A binder for the MarR regulatory protein from Actinomycetes faced a problem of mixed chemistry. The largely helical site placed aromatic and aliphatic side chains beside arginines, lysine and glutamates, so a partner had to cover greasy surface while leaving the charged groups paired or exposed to water.

The target sequence was: MLVRWFTRSDVRRRMLADRDPALSATDAWLLGRITDAGPLRLSELADWQEVDRSTMSTEIRRLEALGLVSRATDPRDGRAVLVKATRTGAARHRRTKRTARTVYAALLADWSEEDLRQAAHVAARLVETFERRSSGGGAE

The starting design was an 80-residue minibinder with three helices: SEEIMDTFPDVLDLMFKAADAIIKDVKAQAAAEGEDIGDDDVPIDPADFLARIPDYMDPDDRRLFRFHGRKLRRLLEAEQ

All structures and binding effects described here were computed, not measured. Each design was made from, and compared with, the best one so far, called the reference. Mutations always refer to the binder.

## Design 1: positions 38, 65 and 67

G38->D, F65->N and F67->R together left predicted binding about the same. In helix 3, N65 gave up most of the phenylalanine's packing against target L126 and V127. R67 stayed against target W29, hydrogen bonded to the backbone of target W48 and paired with target E50, perhaps offsetting that loss. Loop position 38 made no lasting contact in either form. The starting design remained the reference.

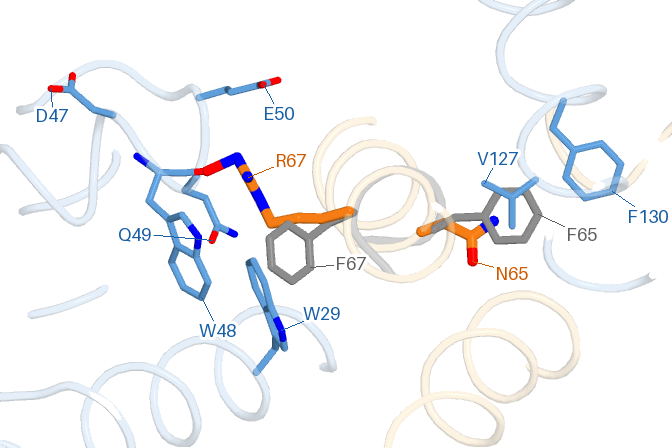
F67->R and F65->N near target W29, W48, E50 and V127, with old side chains gray, new ones orange and target residues blue. Only one of the repeated predictions is pictured each time, with dashes for its possible hydrogen bonds; a bond that most other predictions lack is treated as absent in the text.

## Design 2: positions 16, 49 and 68

The design with F16->W, F49->W and H68->I ranked lower. In helix 1, F16 had touched target W5, F6, V11, R12, M15 and L16; tryptophan, although larger, lost W5 and L16. In helix 2, W49 lost target F6, while I68 in helix 3 kept target W29. The bulkier rings may have fitted these surfaces less closely.

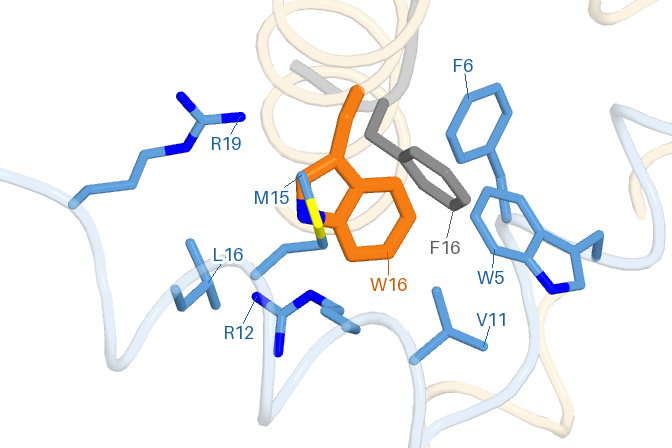
F16->W among target W5, F6, V11, R12, M15 and L16.

## Design 3: positions 5, 16 and 67

M5->W, F16->R and F67->V were predicted to diminish binding. The new tryptophan in helix 1 reached target Y104 and L108, but R16 lost target W5, F6 and V11, and V67 left target W29 and W48 for E50. A flexible, charged chain was probably a poor substitute for a ring in the largely nonpolar surroundings of position 16.

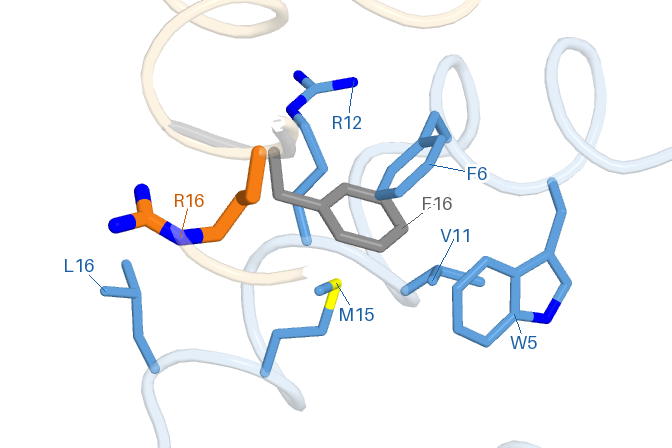
F16->R beside target W5, F6, V11 and R12.

## Design 4: positions 12, 40 and 50

With L12->I, D40->E and L50->V, the binder came out behind in the prediction. I12, in helix 1, kept target F6 and Y104 but lost W5. The longer loop residue E40 lost a hydrogen bond to the backbone of target S9 and approached the like charge of target D10. V50 shifted from target V3 to L126. Even conservative mutations thus altered the modelled fit.

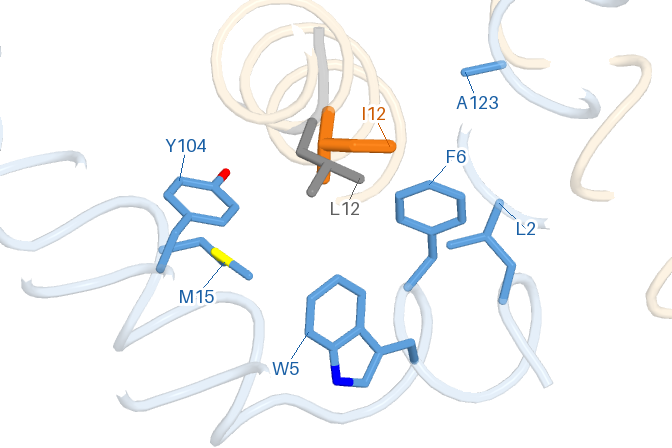
L12->I with target W5, F6 and Y104.

## Design 5: positions 17, 62 and 65

The combination of K17->R, R62->V and F65->L was predicted to bind worse. R17, in helix 1, reached target A25 but lay against target R19, where repulsion was plausible. V62 lost the arginine's contact with target F130, while L65 exchanged target L126 for F130. The hydrogen bond from binder D13 to target Y104 also disappeared.

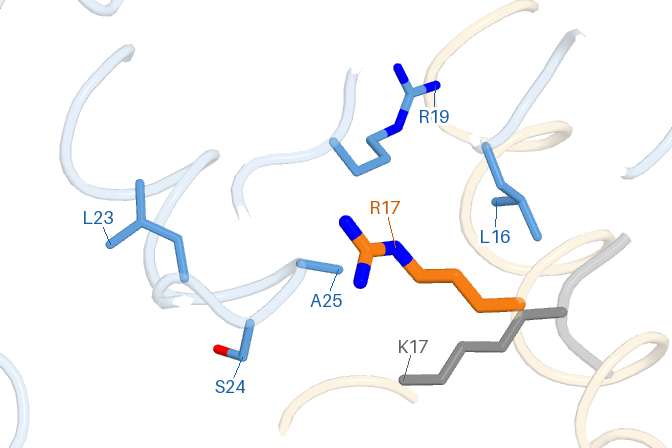
K17->R near target L16, R19 and A25.

## Design 6: positions 15, 65 and 67

M15->F, F65->L and F67->Y were predicted to boost binding. The helix 1 methionine had rested on target F6 alone, whereas F15 spanned target F6, L126 and F130. L65 kept target V127 and released L126, and Y67 kept target W29. The new ring plausibly helped by joining two nonpolar patches and covering what position 65 had vacated, although its effect was not isolated. All three mutations entered the reference.

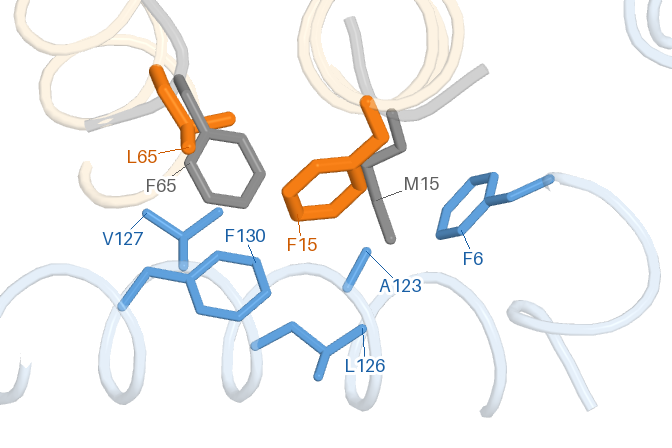
M15->F and F65->L against target F6, L126, V127 and F130.

## Design 7: positions 9, 39 and 76

Adding P9->Q, D39->E and L76->I gave a design that ranked higher. Each position kept its target partners: Y104 for Q9, S9 and R12 for loop residue E39, and A120 and H121 for I76 in helix 3. Binder D13 and F16 gained packing against target Y104. Removing proline may have relaxed helix 1, but the direct contacts did not explain the gain. This design became the reference.

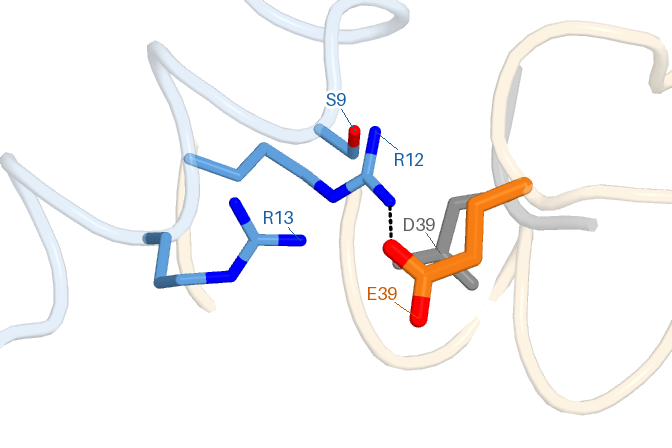
D39->E beside target S9, R12 and R13.

## Design 8: positions 2, 30 and 64

E2->Q, A30->K and L64->K were together predicted to be advantageous. Q2, early in helix 1, replaced a salt bridge to target R101 with packing, K30 made no lasting contact, and K64 in helix 3 kept target W29 while losing A25 and T26. These changes offered no obvious explanation. Elsewhere, binder F16 reached target L107, and binder D10 took over from D6 in pairing with target K97, suggesting that helix 1 had settled differently. All three mutations were carried forward.

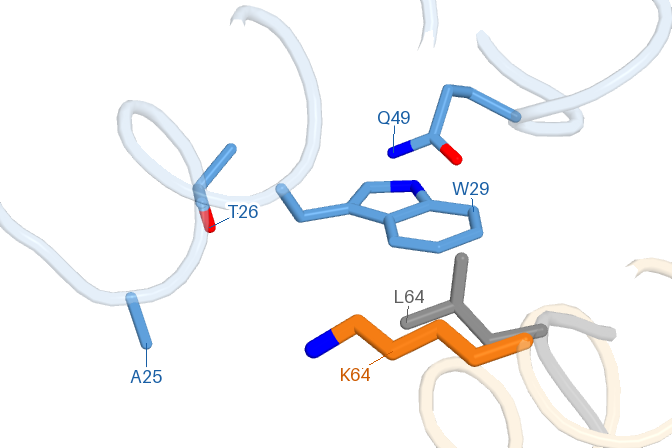
L64->K near target A25, T26 and W29.

## Design 9: positions 16, 54 and 66

The design carrying F16->Y, P54->E and R66->W ranked far lower. Y16 lost target L16, Y104 and L107, possibly because its hydroxyl displaced the ring. E54, in helix 2, gained a salt bridge to target R133 and a hydrogen bond to target S134, which W66 in helix 3 also touched. However, binder A51 and R62 lost their hydrogen bonds to those same residues.

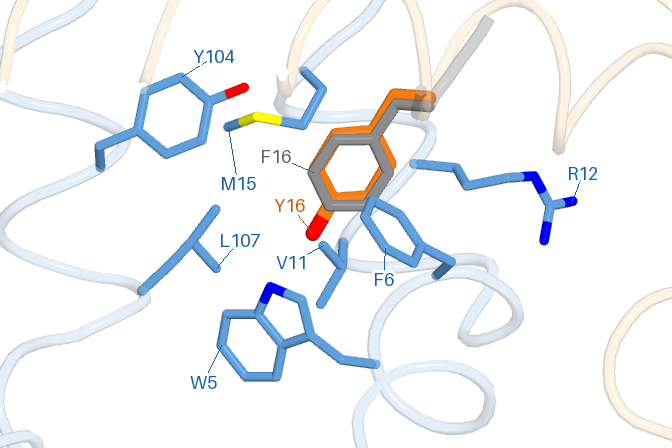
F16->Y among target W5, F6, Y104 and L107.

## Design 10: positions 40, 64 and 79

D40->S, K64->E and E79->N were predicted to be damaging. D40 had hydrogen bonded to both the side chain and backbone of target S9. The shorter serine did neither, and neighbouring E39 lost its salt bridge to target R12, suggesting a loosened loop. E64 still touched target W29, and position 79 remained without a steady partner.

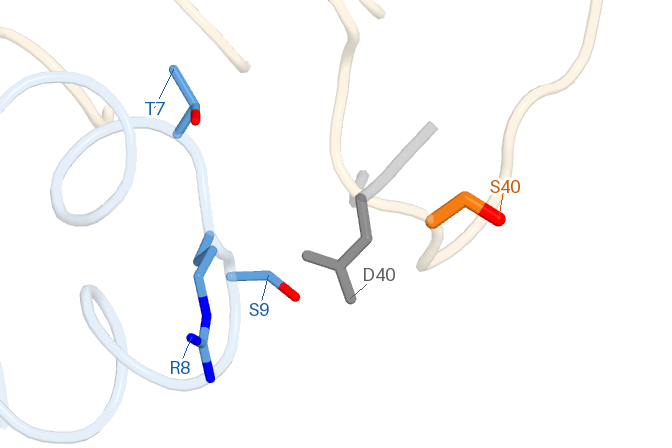
D40->S beside target T7, R8 and S9.

## Design 11: positions 12, 16 and 64

With L12->F, F16->E and K64->F, the binder was predicted to bind far worse. F12 added target W5, F6 and M15, and F64 added target A25, but E16 retained only target F6, R12 and M15. The lost ring packing and the cost of stripping water from a carboxylate probably outweighed the gains.

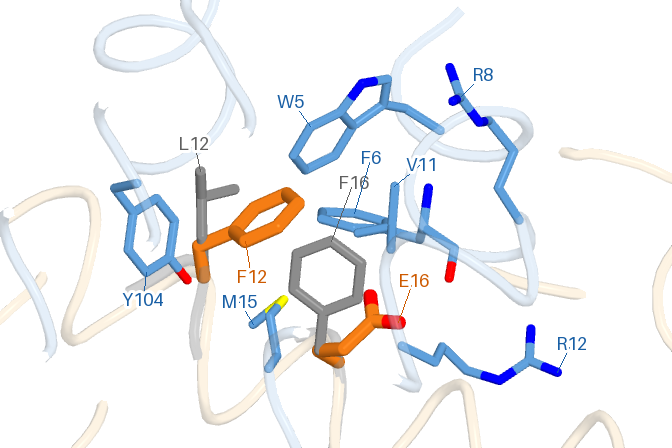
F16->E and L12->F near target W5, F6, M15 and Y104.

## Design 12: positions 8, 13 and 23

F8->M, D13->S and I23->T, all in helix 1, came out far behind in the prediction. M8 lost target A123 from the alanine patch that the ring had covered. S13 still hydrogen bonded to target Y104 but, being neutral, could not form the salt bridge to target R19. A new hydrogen bond from T23 to target R12 apparently did not compensate.

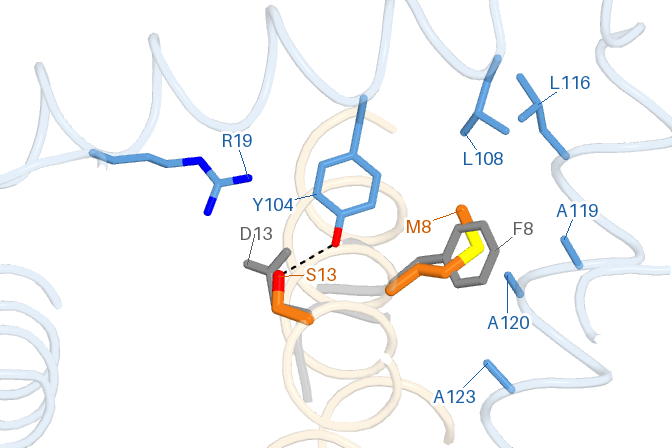
F8->M and D13->S with target R19, Y104, A119, A120 and A123.

## Design 13: positions 9, 50 and 67

The design with Q9->E, L50->N and Y67->R ranked far lower. In the reference, Q9 had met target Y104, L50 target V3, and Y67 target W29 and W48. The new complex could not be modelled reliably, so its contacts were unknown. Making a packing residue more polar in every helix at once may have been too disruptive.

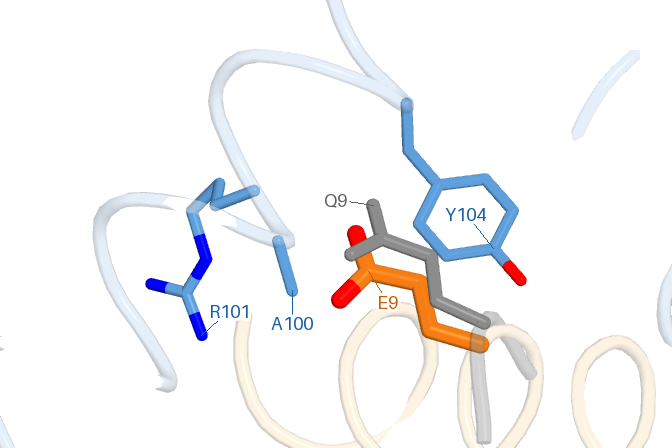
Q9->E with target A100, R101 and Y104.

## Design 14: positions 46, 54 and 69

P46->Y, P54->Y and G69->F were predicted to diminish binding sharply. The helix 2 tyrosines merely kept the prolines' partners, target V3 and F130. In helix 3, glycine had only grazed target V127, whereas F69 covered target A123, A124 and V127. Meanwhile, binder F8 lost target A123 and binder F15 lost target F130, so the added bulk may have crowded out existing packing.

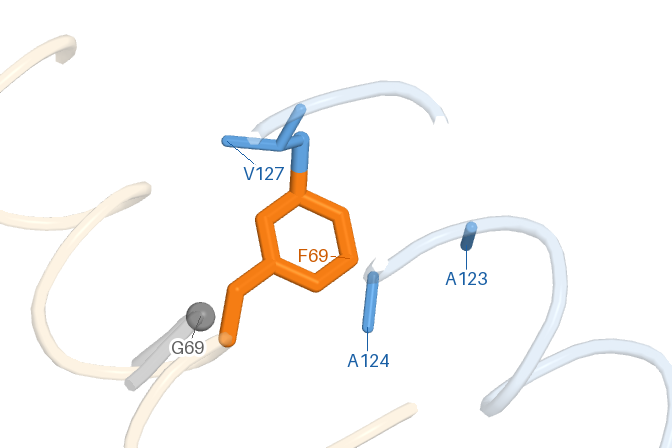
G69->F against target A123, A124 and V127.

## Design 15: positions 5, 8 and 12

M5->L, F8->L and L12->F gave a design predicted to bind worse. L5 kept target L116, L8 lost target A123, and F12 gained target W5 and F6. Binder D6 and D10 both lost target K97, and binder F16 lost target L107. Moving the aromatic ring one turn along helix 1 seemed to disturb how that helix sat.

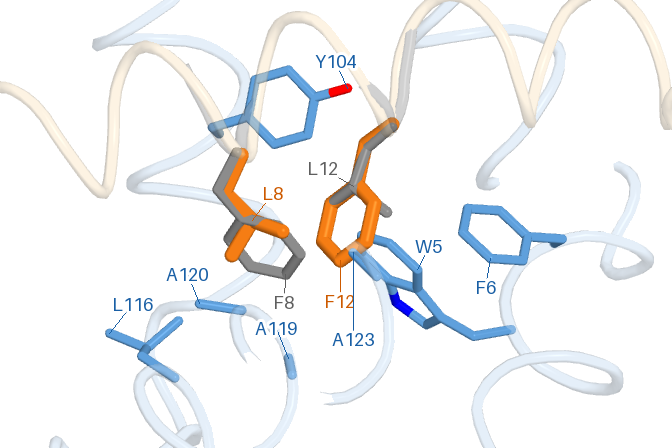
F8->L and L12->F near target W5, F6, Y104 and A123.

## Design 16: positions 13, 50 and 70

D13->A, L50->E and R70->L were predicted to be highly damaging. A13 gave up the salt bridge to target R19 and the hydrogen bonds to target Y104, while L70, in helix 3, lost the salt bridge to target E131. Glutamate at position 50 scarcely reached the nonpolar target V3. Each mutation removed a chemical match, and any could have contributed.

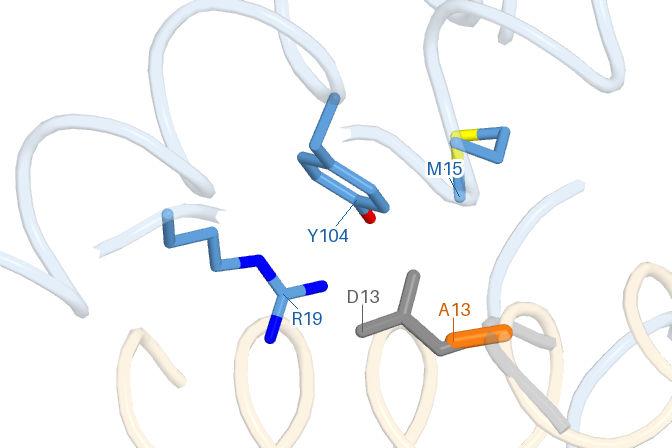
D13->A beside target M15, R19 and Y104.

## Design 17: positions 11, 15 and 62

The binder with V11->A, F15->Y and R62->L came out far behind in the prediction. Y15 kept the ring's partners and added a hydrogen bond to the backbone of target A123. However, A11 in helix 1 lost its glancing contacts, L62 lost the hydrogen bond to target S134, and binder F16 left target Y104 and L107. Accommodating the hydroxyl or shrinking position 11 may have shifted the helix.

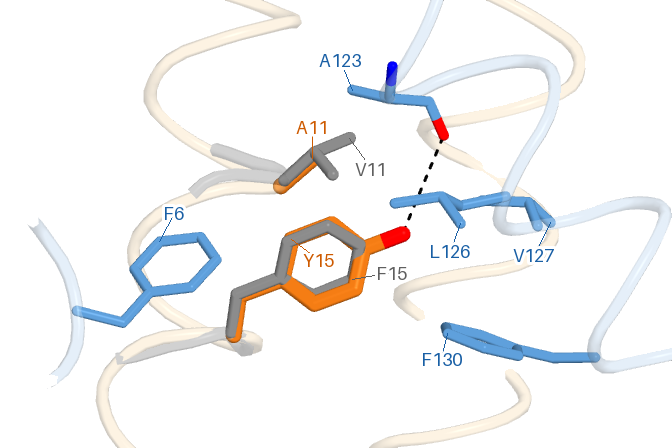
F15->Y and V11->A among target F6, A123, L126 and F130.

## Design 18: positions 1, 6 and 9

With S1->F, D6->G and Q9->M, the design ranked far lower. The terminal F1 found new contacts with target E113, L116 and R117. Yet G6 lost packing against target K97 and the salt bridge to target R101, and M9 touched target Y104 without the earlier backbone hydrogen bond. Glycine's flexibility may also have weakened helix 1.

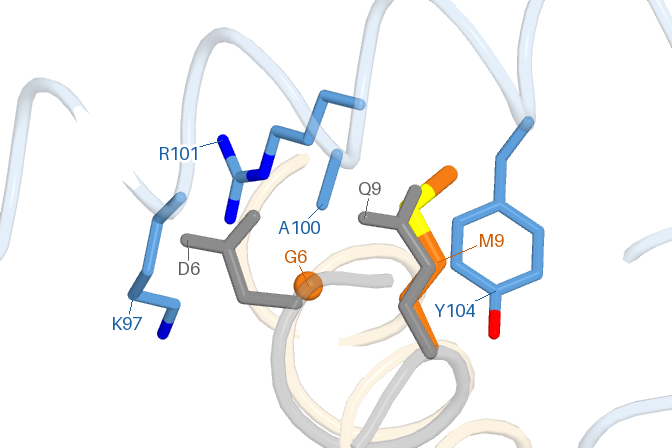
Q9->M and D6->G near target K97, R101 and Y104.

## Design 19: positions 8, 12 and 23

F8->I, L12->V and I23->W were predicted to diminish binding greatly. I8 left the target's alanine patch for target L116, V12 added target W5 and F6, and W23 simply retained target R12. Binder D6 and D10 again lost target K97. The beta-branched residues at positions 8 and 12 may have suited the helix and its packing poorly.

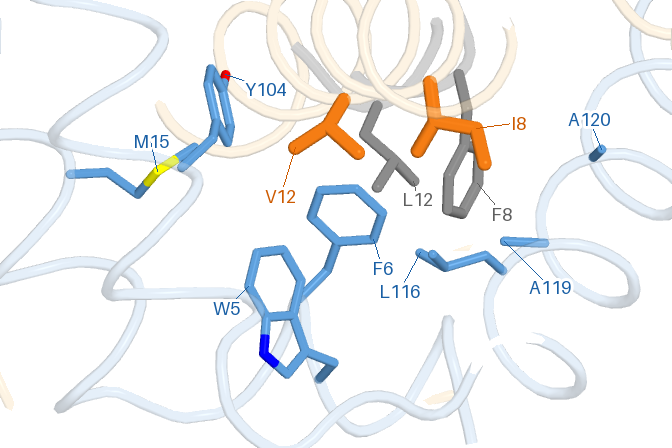
L12->V and F8->I with target F6, Y104, L116, A119 and A120.

## What the predictions favored

Design 8 was the best overall, ranking far above the start with a confidently predicted interface. It combined E2->Q, P9->Q, M15->F, A30->K, D39->E, L64->K, F65->L, F67->Y and L76->I.

Its sequence was: SQEIMDTFQDVLDLFFKAADAIIKDVKAQKAAEGEDIGEDDVPIDPADFLARIPDYMDPDDRRKLRYHGRKLRRLIEAEQ

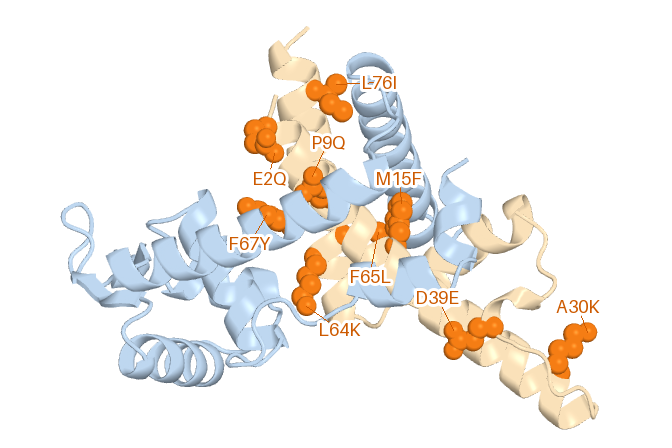
The final complex, with the target pale blue, the binder pale orange and side chains that differ from the start as orange spheres.

Because mutations came in groups, preferences at single positions remained inferences. The predictions favored a core of phenylalanines on helix 1: F8 over target A119, A120 and A123, F15 between target F6, L126 and F130, and F16 reaching from target W5 and F6 to Y104 and L107. Leucine was retained at position 12. Around this core, they favored acidic binder residues facing basic target residues, namely D6 with R101, D10 with K97, D13 with R19, and D20 and E39 with R12, together with binder D40 hydrogen bonded to target S9. The other helices supplied nonpolar F49 and L50 against target V3, aromatic Y67 against target W29 and W48, and basic R70 opposite target E131.

The predictions disfavored designs that replaced binder F8 or F16, added a hydroxyl to F15, made position 50 polar, put a bulky ring at position 69, or removed the carboxylates at positions 6, 13 or 40. New contacts did not rescue designs that disturbed the packing of helix 1 and its flanking salt bridges.